# Mutating an antibody Fv against an HPr phosphocarrier protein

The target, an HPr family phosphocarrier protein from Pygmaiobacter massiliensis: MQQFSCTLADPEGLHARPAGKLVSLACSYASVIELHKAEKTANCRRLFALLSLCVRSGEPITFTAEGEDEEAAIAALRAFVLTLS

The starting antibody Fv: VH: DVQLQESGPSLVKPSQTLSLTCSVTGDSITNKKWSWIRKFPGNRLEYMGYVLSEDIAFYNPSLKSRISITRDTSKNQYYLDLNSVTTEDTATYYCANGMFDYWGQGTLVTVSA VL: DIVLTQSPATLSVTPGNSVSLSCRASQSVDRYLHWYQQKSHESPRLLIKYATTLESGIPSRFSGSGSGTDFTLSINSVETEDFGMYFCQQFEDQPRTFGGGTKLEIK

The site spans a strand surface carrying Q3, V32, E34, H36, N43, T62, T64 and E66, and loops carrying Y29, A30, R45 and R46. Target residues have no prefix, while H: and L: mark the antibody's heavy and light chains, each numbered sequentially. All structures and binding outcomes here come from computation, and none has been measured. Each mutant is compared with the parent, the best design up to that point.

## L:F91V

L:F91, in CDR-L3, rests against V32. With valine there, predicted binding is much weaker, and the model finds no reliable pose. The shorter side chain probably cannot reach this hydrophobic partner.

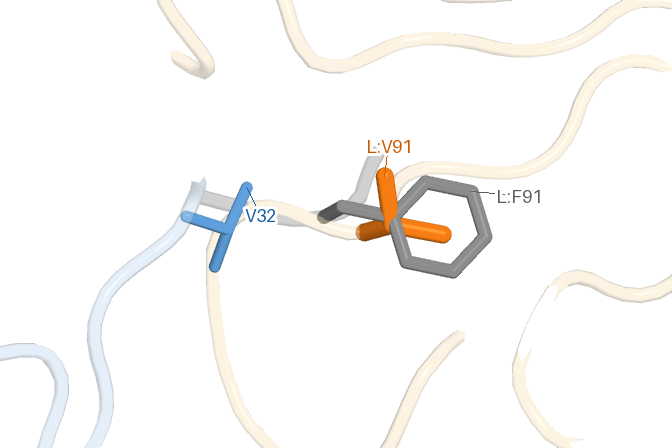
L:F91V beside V32, with the old side chain in gray, the new one in orange and target residues in blue. Here and below, any dashes link polar atoms that lie close in one sampled model; the discussion ignores those that don't recur across predictions.

## H:Y50P

In CDR-H2, H:Y50 lies against H36 and hydrogen-bonds to it. Proline is predicted to be very harmful, leaving the binding geometry uncertain. It has neither the aromatic ring nor the hydroxyl, and may also distort the backbone.

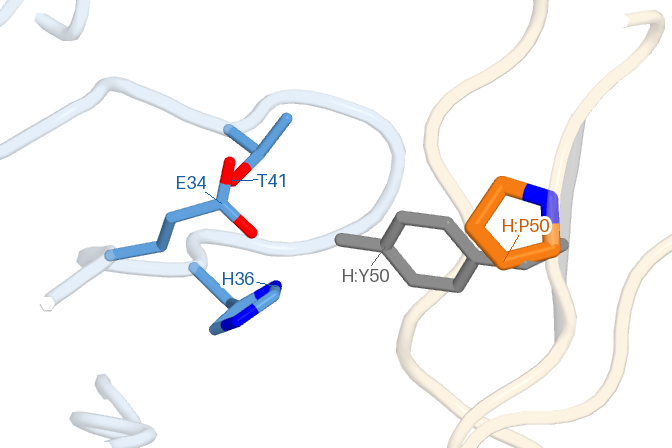
H:Y50P, overlaid on the parent's pose, with E34, H36 and T41.

## L:D30Q

L:D30, in CDR-L1, forms a salt bridge with R45. The glutamine mutant comes out far behind in the prediction, with no dependable pose. A neutral amide cannot pair charges with arginine, which suggests that the negative charge matters.

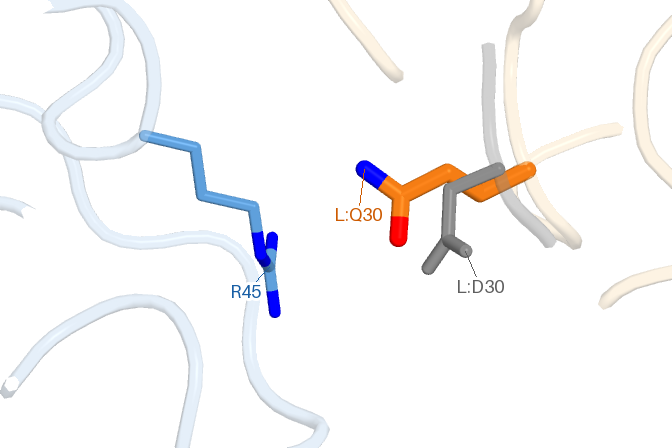
L:D30Q beside R45.

## H:A57K and H:G98N

H:A57 in CDR-H2 only grazes A38, E39 and K40, as H:G98 in CDR-H3 does E66. Predicted binding is stronger, and this mutant becomes the parent.

H:K57 stays peripheral, but H:N98 lies against E66 and hydrogen-bonds to it. H:Y50 gains a hydrogen bond to E34, and L:Y32 one to the Y29 backbone, while the salt bridges from H:K33 to E66 and L:R96 to E34 disappear. An amide suits the E66 carboxylate, though neither mutation can be credited alone.

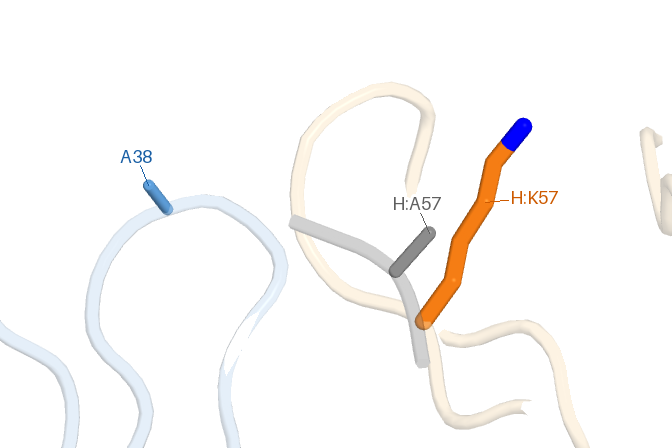
H:A57K near A38.

## H:I56L and L:Y32I

H:I56 in CDR-H2 contacts H36 and T62. L:Y32 in CDR-L1 lies against A30, V32 and R45 and hydrogen-bonds to the backbone of Y29 and A30. The modelled interaction gets much weaker, and no trustworthy pose emerges. Losing the tyrosine's ring and hydroxyl is a plausible cause, but leucine may contribute.

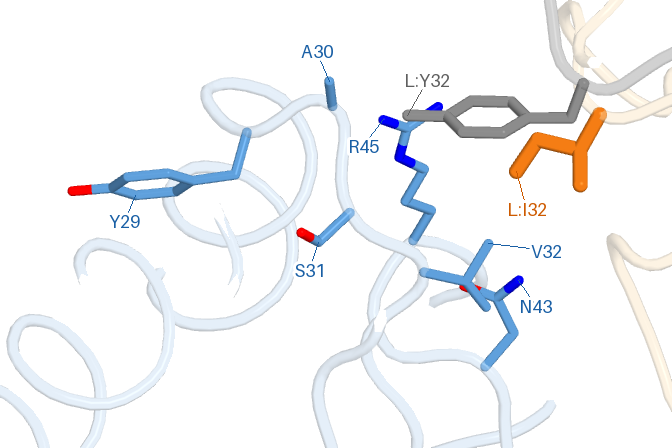
L:Y32I among Y29, A30, V32 and R45.

## H:N98L and L:D93S

H:N98 hydrogen-bonds to E66, and L:D93 in CDR-L3 forms a salt bridge with R46. This mutant is a far poorer predicted binder that the model cannot place with confidence. Leucine offers no side-chain hydrogen bond and serine no charge, so either loss could be responsible.

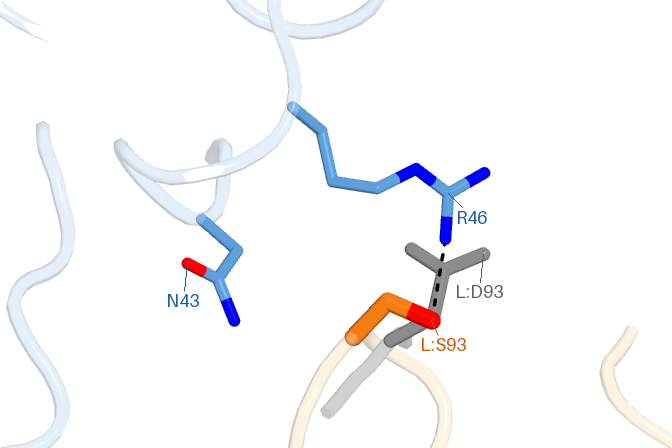
L:D93S near N43 and R46.

## H:K32L and H:K33D

In CDR-H1, H:K32 merely brushes M1, whereas H:K33 contacts M1, hydrogen-bonds to T64 and pairs with E34. The pair is predicted to be very harmful, and the pose becomes uncertain. Aspartate near E34 and E66 would probably be repelled, although its effect is not separated from that of leucine.

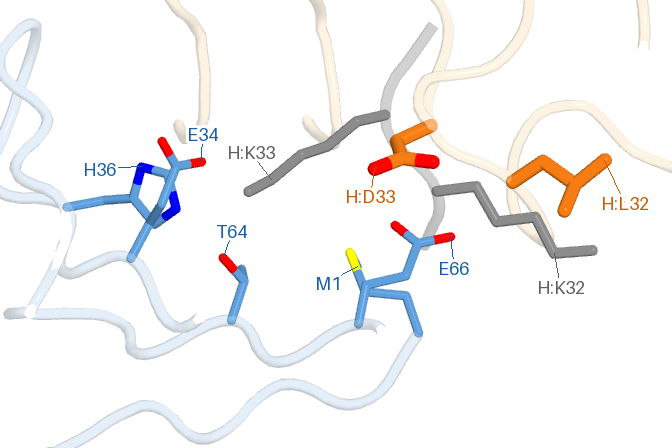
H:K33D and H:K32L, overlaid on the parent's pose, with M1, E34, T64 and E66.

## H:K33Y and L:D93E

These mutations alter the salt bridges from H:K33 to E34 and from L:D93 to R46. Predicted binding is much weaker, without a reliable pose. Glutamate keeps its position's charge while tyrosine does not, so the lost lysine is the likelier cause.

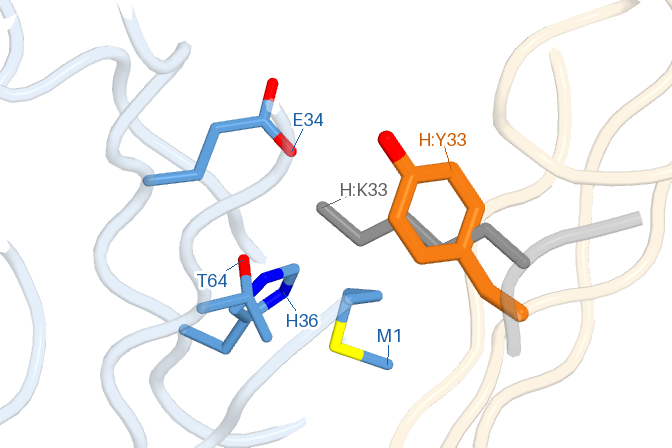
H:K33Y near M1, E34, H36 and T64.

## H:D55N and L:Y32S

H:D55 in CDR-H2 hardly reaches A38, while L:Y32 sits closely against the A30 loop and R45. The mutant falls far behind in the prediction and has no convincing pose. Serine has a hydroxyl but lacks tyrosine's reach and flat surface, which probably matters more than the peripheral asparagine.

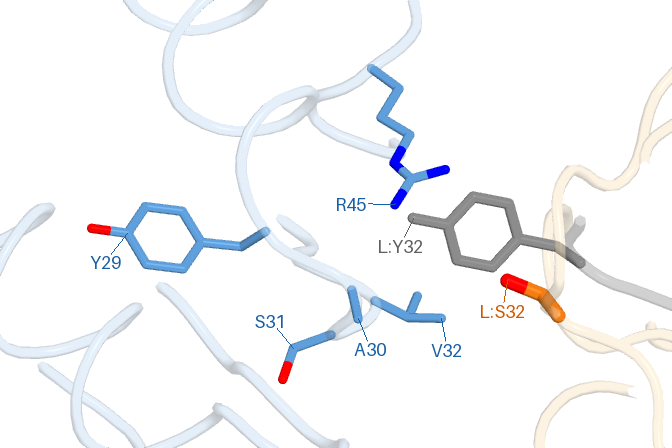
L:Y32S among Y29, A30, V32 and R45.

## L:Q94H

L:Q94, in CDR-L3, hydrogen-bonds to E34. With histidine, the modelled interaction gets weaker. The bond to E34 survives, and L:Y32 loses its packing against A30, but these contacts do not clearly explain the decline.

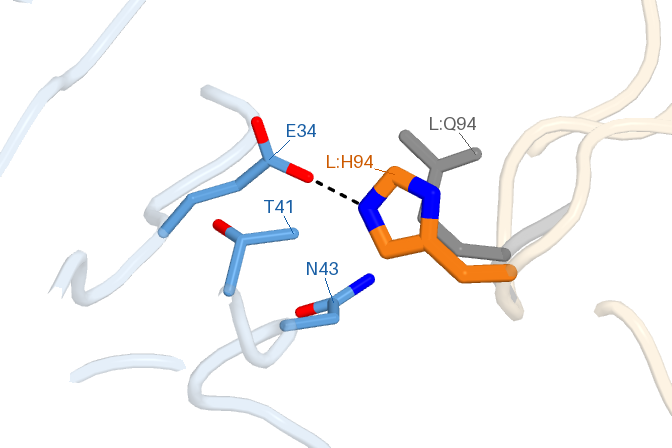
L:Q94H near E34, T41 and N43.

## L:Q27F and L:D30R

In CDR-L1, L:Q27 hydrogen-bonds to R46 and L:D30 pairs with R45. The result is a much poorer predicted binder.

L:F27 lies against R46 without the hydrogen bond. L:R30 bonds to the A30 backbone but brings positive charge close to R45, and across the interface H:N98 and H:M99 lose their packing on E66. Repulsion is a likely contributor, consistent with the cost of removing the charge in L:D30Q.

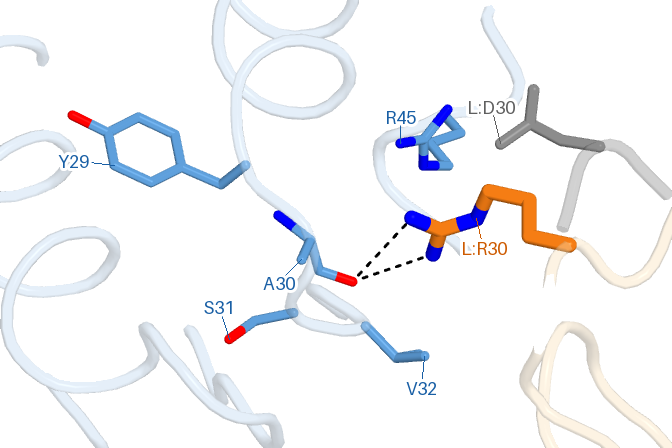
L:D30R near A30 and R45.

## H:M99Y and L:Q27D

H:M99 in CDR-H3 rests on E66, and L:Q27 hydrogen-bonds to R46. Together these mutations are predicted to be harmful. Tyrosine still contacts E66 and aspartate makes a salt bridge with R46, while L:Y32 loses its packing against A30. The cause is unclear, but an added salt bridge evidently does not guarantee a gain.

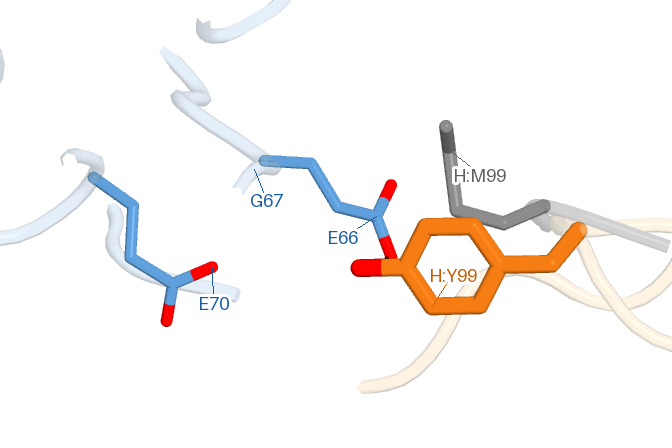
H:M99Y near E66, G67 and E70.

## H:F100L

H:F100, in CDR-H3, has no persistent contact with the target. The leucine mutant comes out ahead in the prediction and becomes the parent. Leucine makes no persistent contact either, so the interface offers no explanation. An indirect effect on loop shape or chain packing is possible.

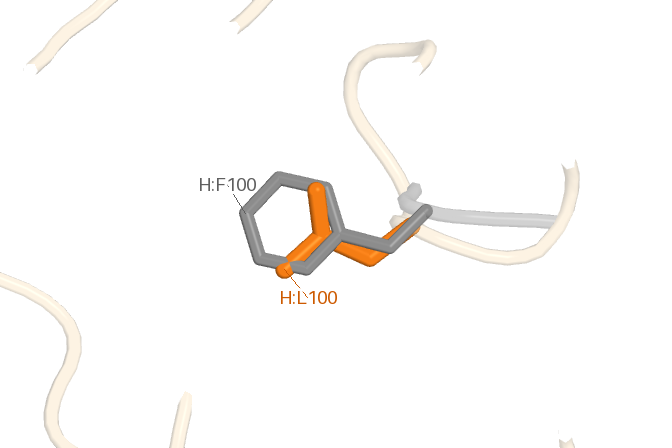
H:F100L, with no target residue close enough to be drawn.

## L:E92N and L:D93E

L:E92 in CDR-L3 forms salt bridges with R45 and R46, and its backbone hydrogen-bonds to N43. L:D93 also pairs with R46. Predicted binding is weaker.

L:N92 keeps the backbone bond but loses both salt bridges. L:E93 still pairs with R46, while L:Q27 loses its bond to that arginine. Less negative charge facing the arginines is the likely cost, though the longer glutamate may share the blame.

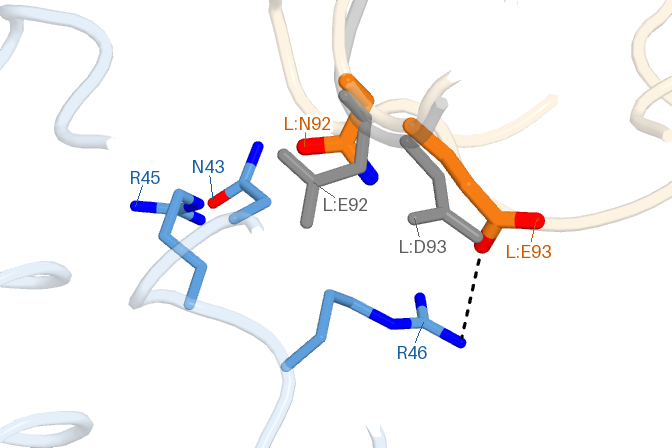
L:E92N and L:D93E with N43, R45 and R46.

## H:N98G and L:Y50G

H:N98 hydrogen-bonds to E66, and L:Y50 in CDR-L2 lightly touches A30 and G67. With two glycines, the modelled interaction gets much weaker.

H:G98 only skims E66, and L:G50 has no lasting target contact. H:K33 regains its salt bridge with E66, and the H:Y50 hydrogen bond returns from E34 to H36. Undoing the asparagine may explain part of the loss, but removing the tyrosine could matter too.

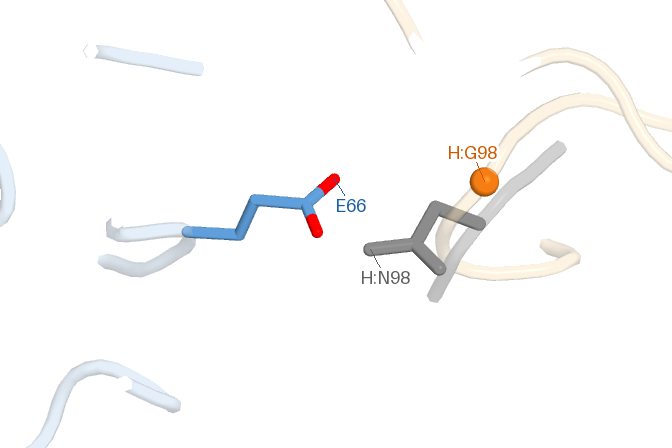
H:N98G beside E66.

## H:L52M and L:Q94H

H:L52 in CDR-H2 contacts M1, and L:Q94 hydrogen-bonds to E34. The double mutant is a better predicted binder and becomes the parent.

H:M52 reaches both M1 and T64, L:H94 keeps the bond to E34, and H:K57 gains a backbone hydrogen bond to T41. H:K33 no longer packs against M1, nor H:N98 against E66. Since L:Q94H alone was predicted to be harmful, the long, flexible methionine is the likelier source of the gain. However, that earlier parent lacked H:F100L, and histidine may behave differently here.

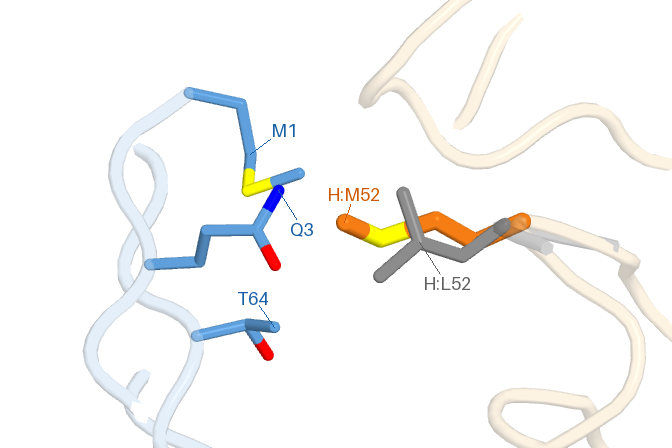
H:L52M near M1, Q3 and T64.

## L:Y50E

L:Y50 makes only glancing contact with A30, E66 and G67. Glutamate is predicted to be very harmful.

It has no lasting target contact, L:D30 loses its salt bridge with R45, and L:Y32 loses both bonds to the target backbone. The tyrosine may support CDR-L1, which would also fit the mutant containing L:Y50G. Repulsion from E66 could add to the cost.

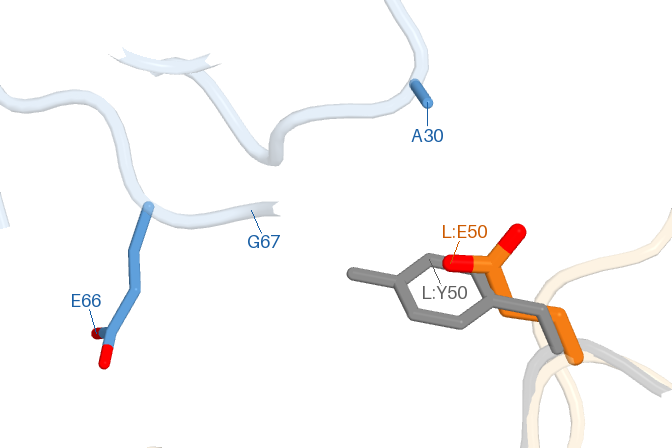
L:Y50E near A30, E66 and G67.

## H:I56R

H:I56 lies against H36 and T62. With arginine, predicted binding is much weaker. Arginine keeps both contacts and adds a hydrogen bond to T62, so lost contacts do not explain the outcome. Partly burying a large charged group may cost more than that bond returns.

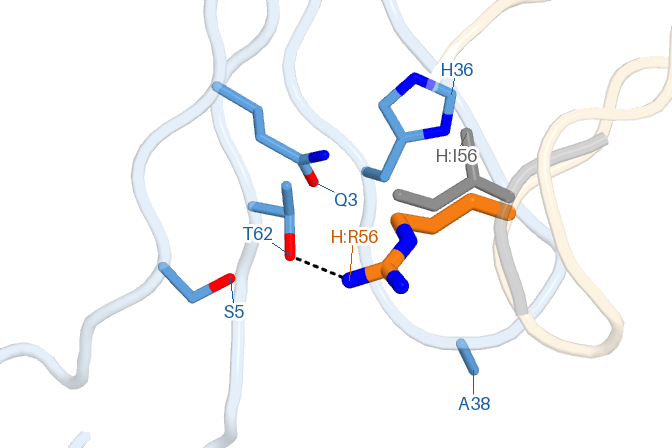
H:I56R near H36 and T62.

## The resulting design

The best design carries H:L52M, H:A57K, H:G98N, H:F100L and L:Q94H. It is a far better predicted binder than the starting Fv, and its interface is modelled with confidence.

Its sequence: VH: DVQLQESGPSLVKPSQTLSLTCSVTGDSITNKKWSWIRKFPGNRLEYMGYVMSEDIKFYNPSLKSRISITRDTSKNQYYLDLNSVTTEDTATYYCANNMLDYWGQGTLVTVSA VL: DIVLTQSPATLSVTPGNSVSLSCRASQSVDRYLHWYQQKSHESPRLLIKYATTLESGIPSRFSGSGSGTDFTLSINSVETEDFGMYFCQQFEDHPRTFGGGTKLEIK

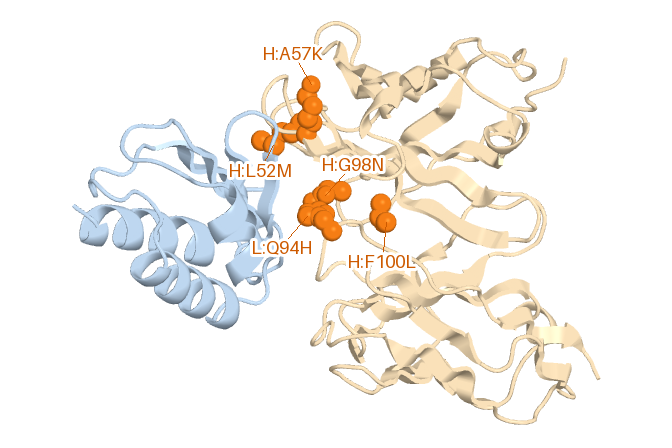
The final complex, with the target in pale blue, the antibody in pale orange and side chains that differ from the start as orange spheres.

## What the target wants

The predictions favor matching charges across the site. R45 and R46 call for acidic side chains at L:30, L:92 and L:93, with the clearest evidence for L:D30. E34 and E66 suit lysine at H:33 and hydrogen-bond donors such as H:Y50, H:N98 and L:H94, although histidine has no demonstrated advantage over glutamine.

They also favor keeping aromatic rings: L:F91 against V32, L:Y32 along the A30 loop, H:Y50 against H36, and L:Y50 in an apparent supporting role. Nonpolar side chains suit H:56, over H36 and T62, and H:52, where methionine spans M1 and T64. Away from the target, leucine is preferred to phenylalanine at H:100.

The changes to avoid are shrinking those aromatics, neutralizing or reversing the paired charges, and putting arginine at H:56 or glutamate at L:50. Advice on H:33, H:52, H:98, L:32, L:92 and L:93 is less certain, because those positions were only ever mutated alongside another.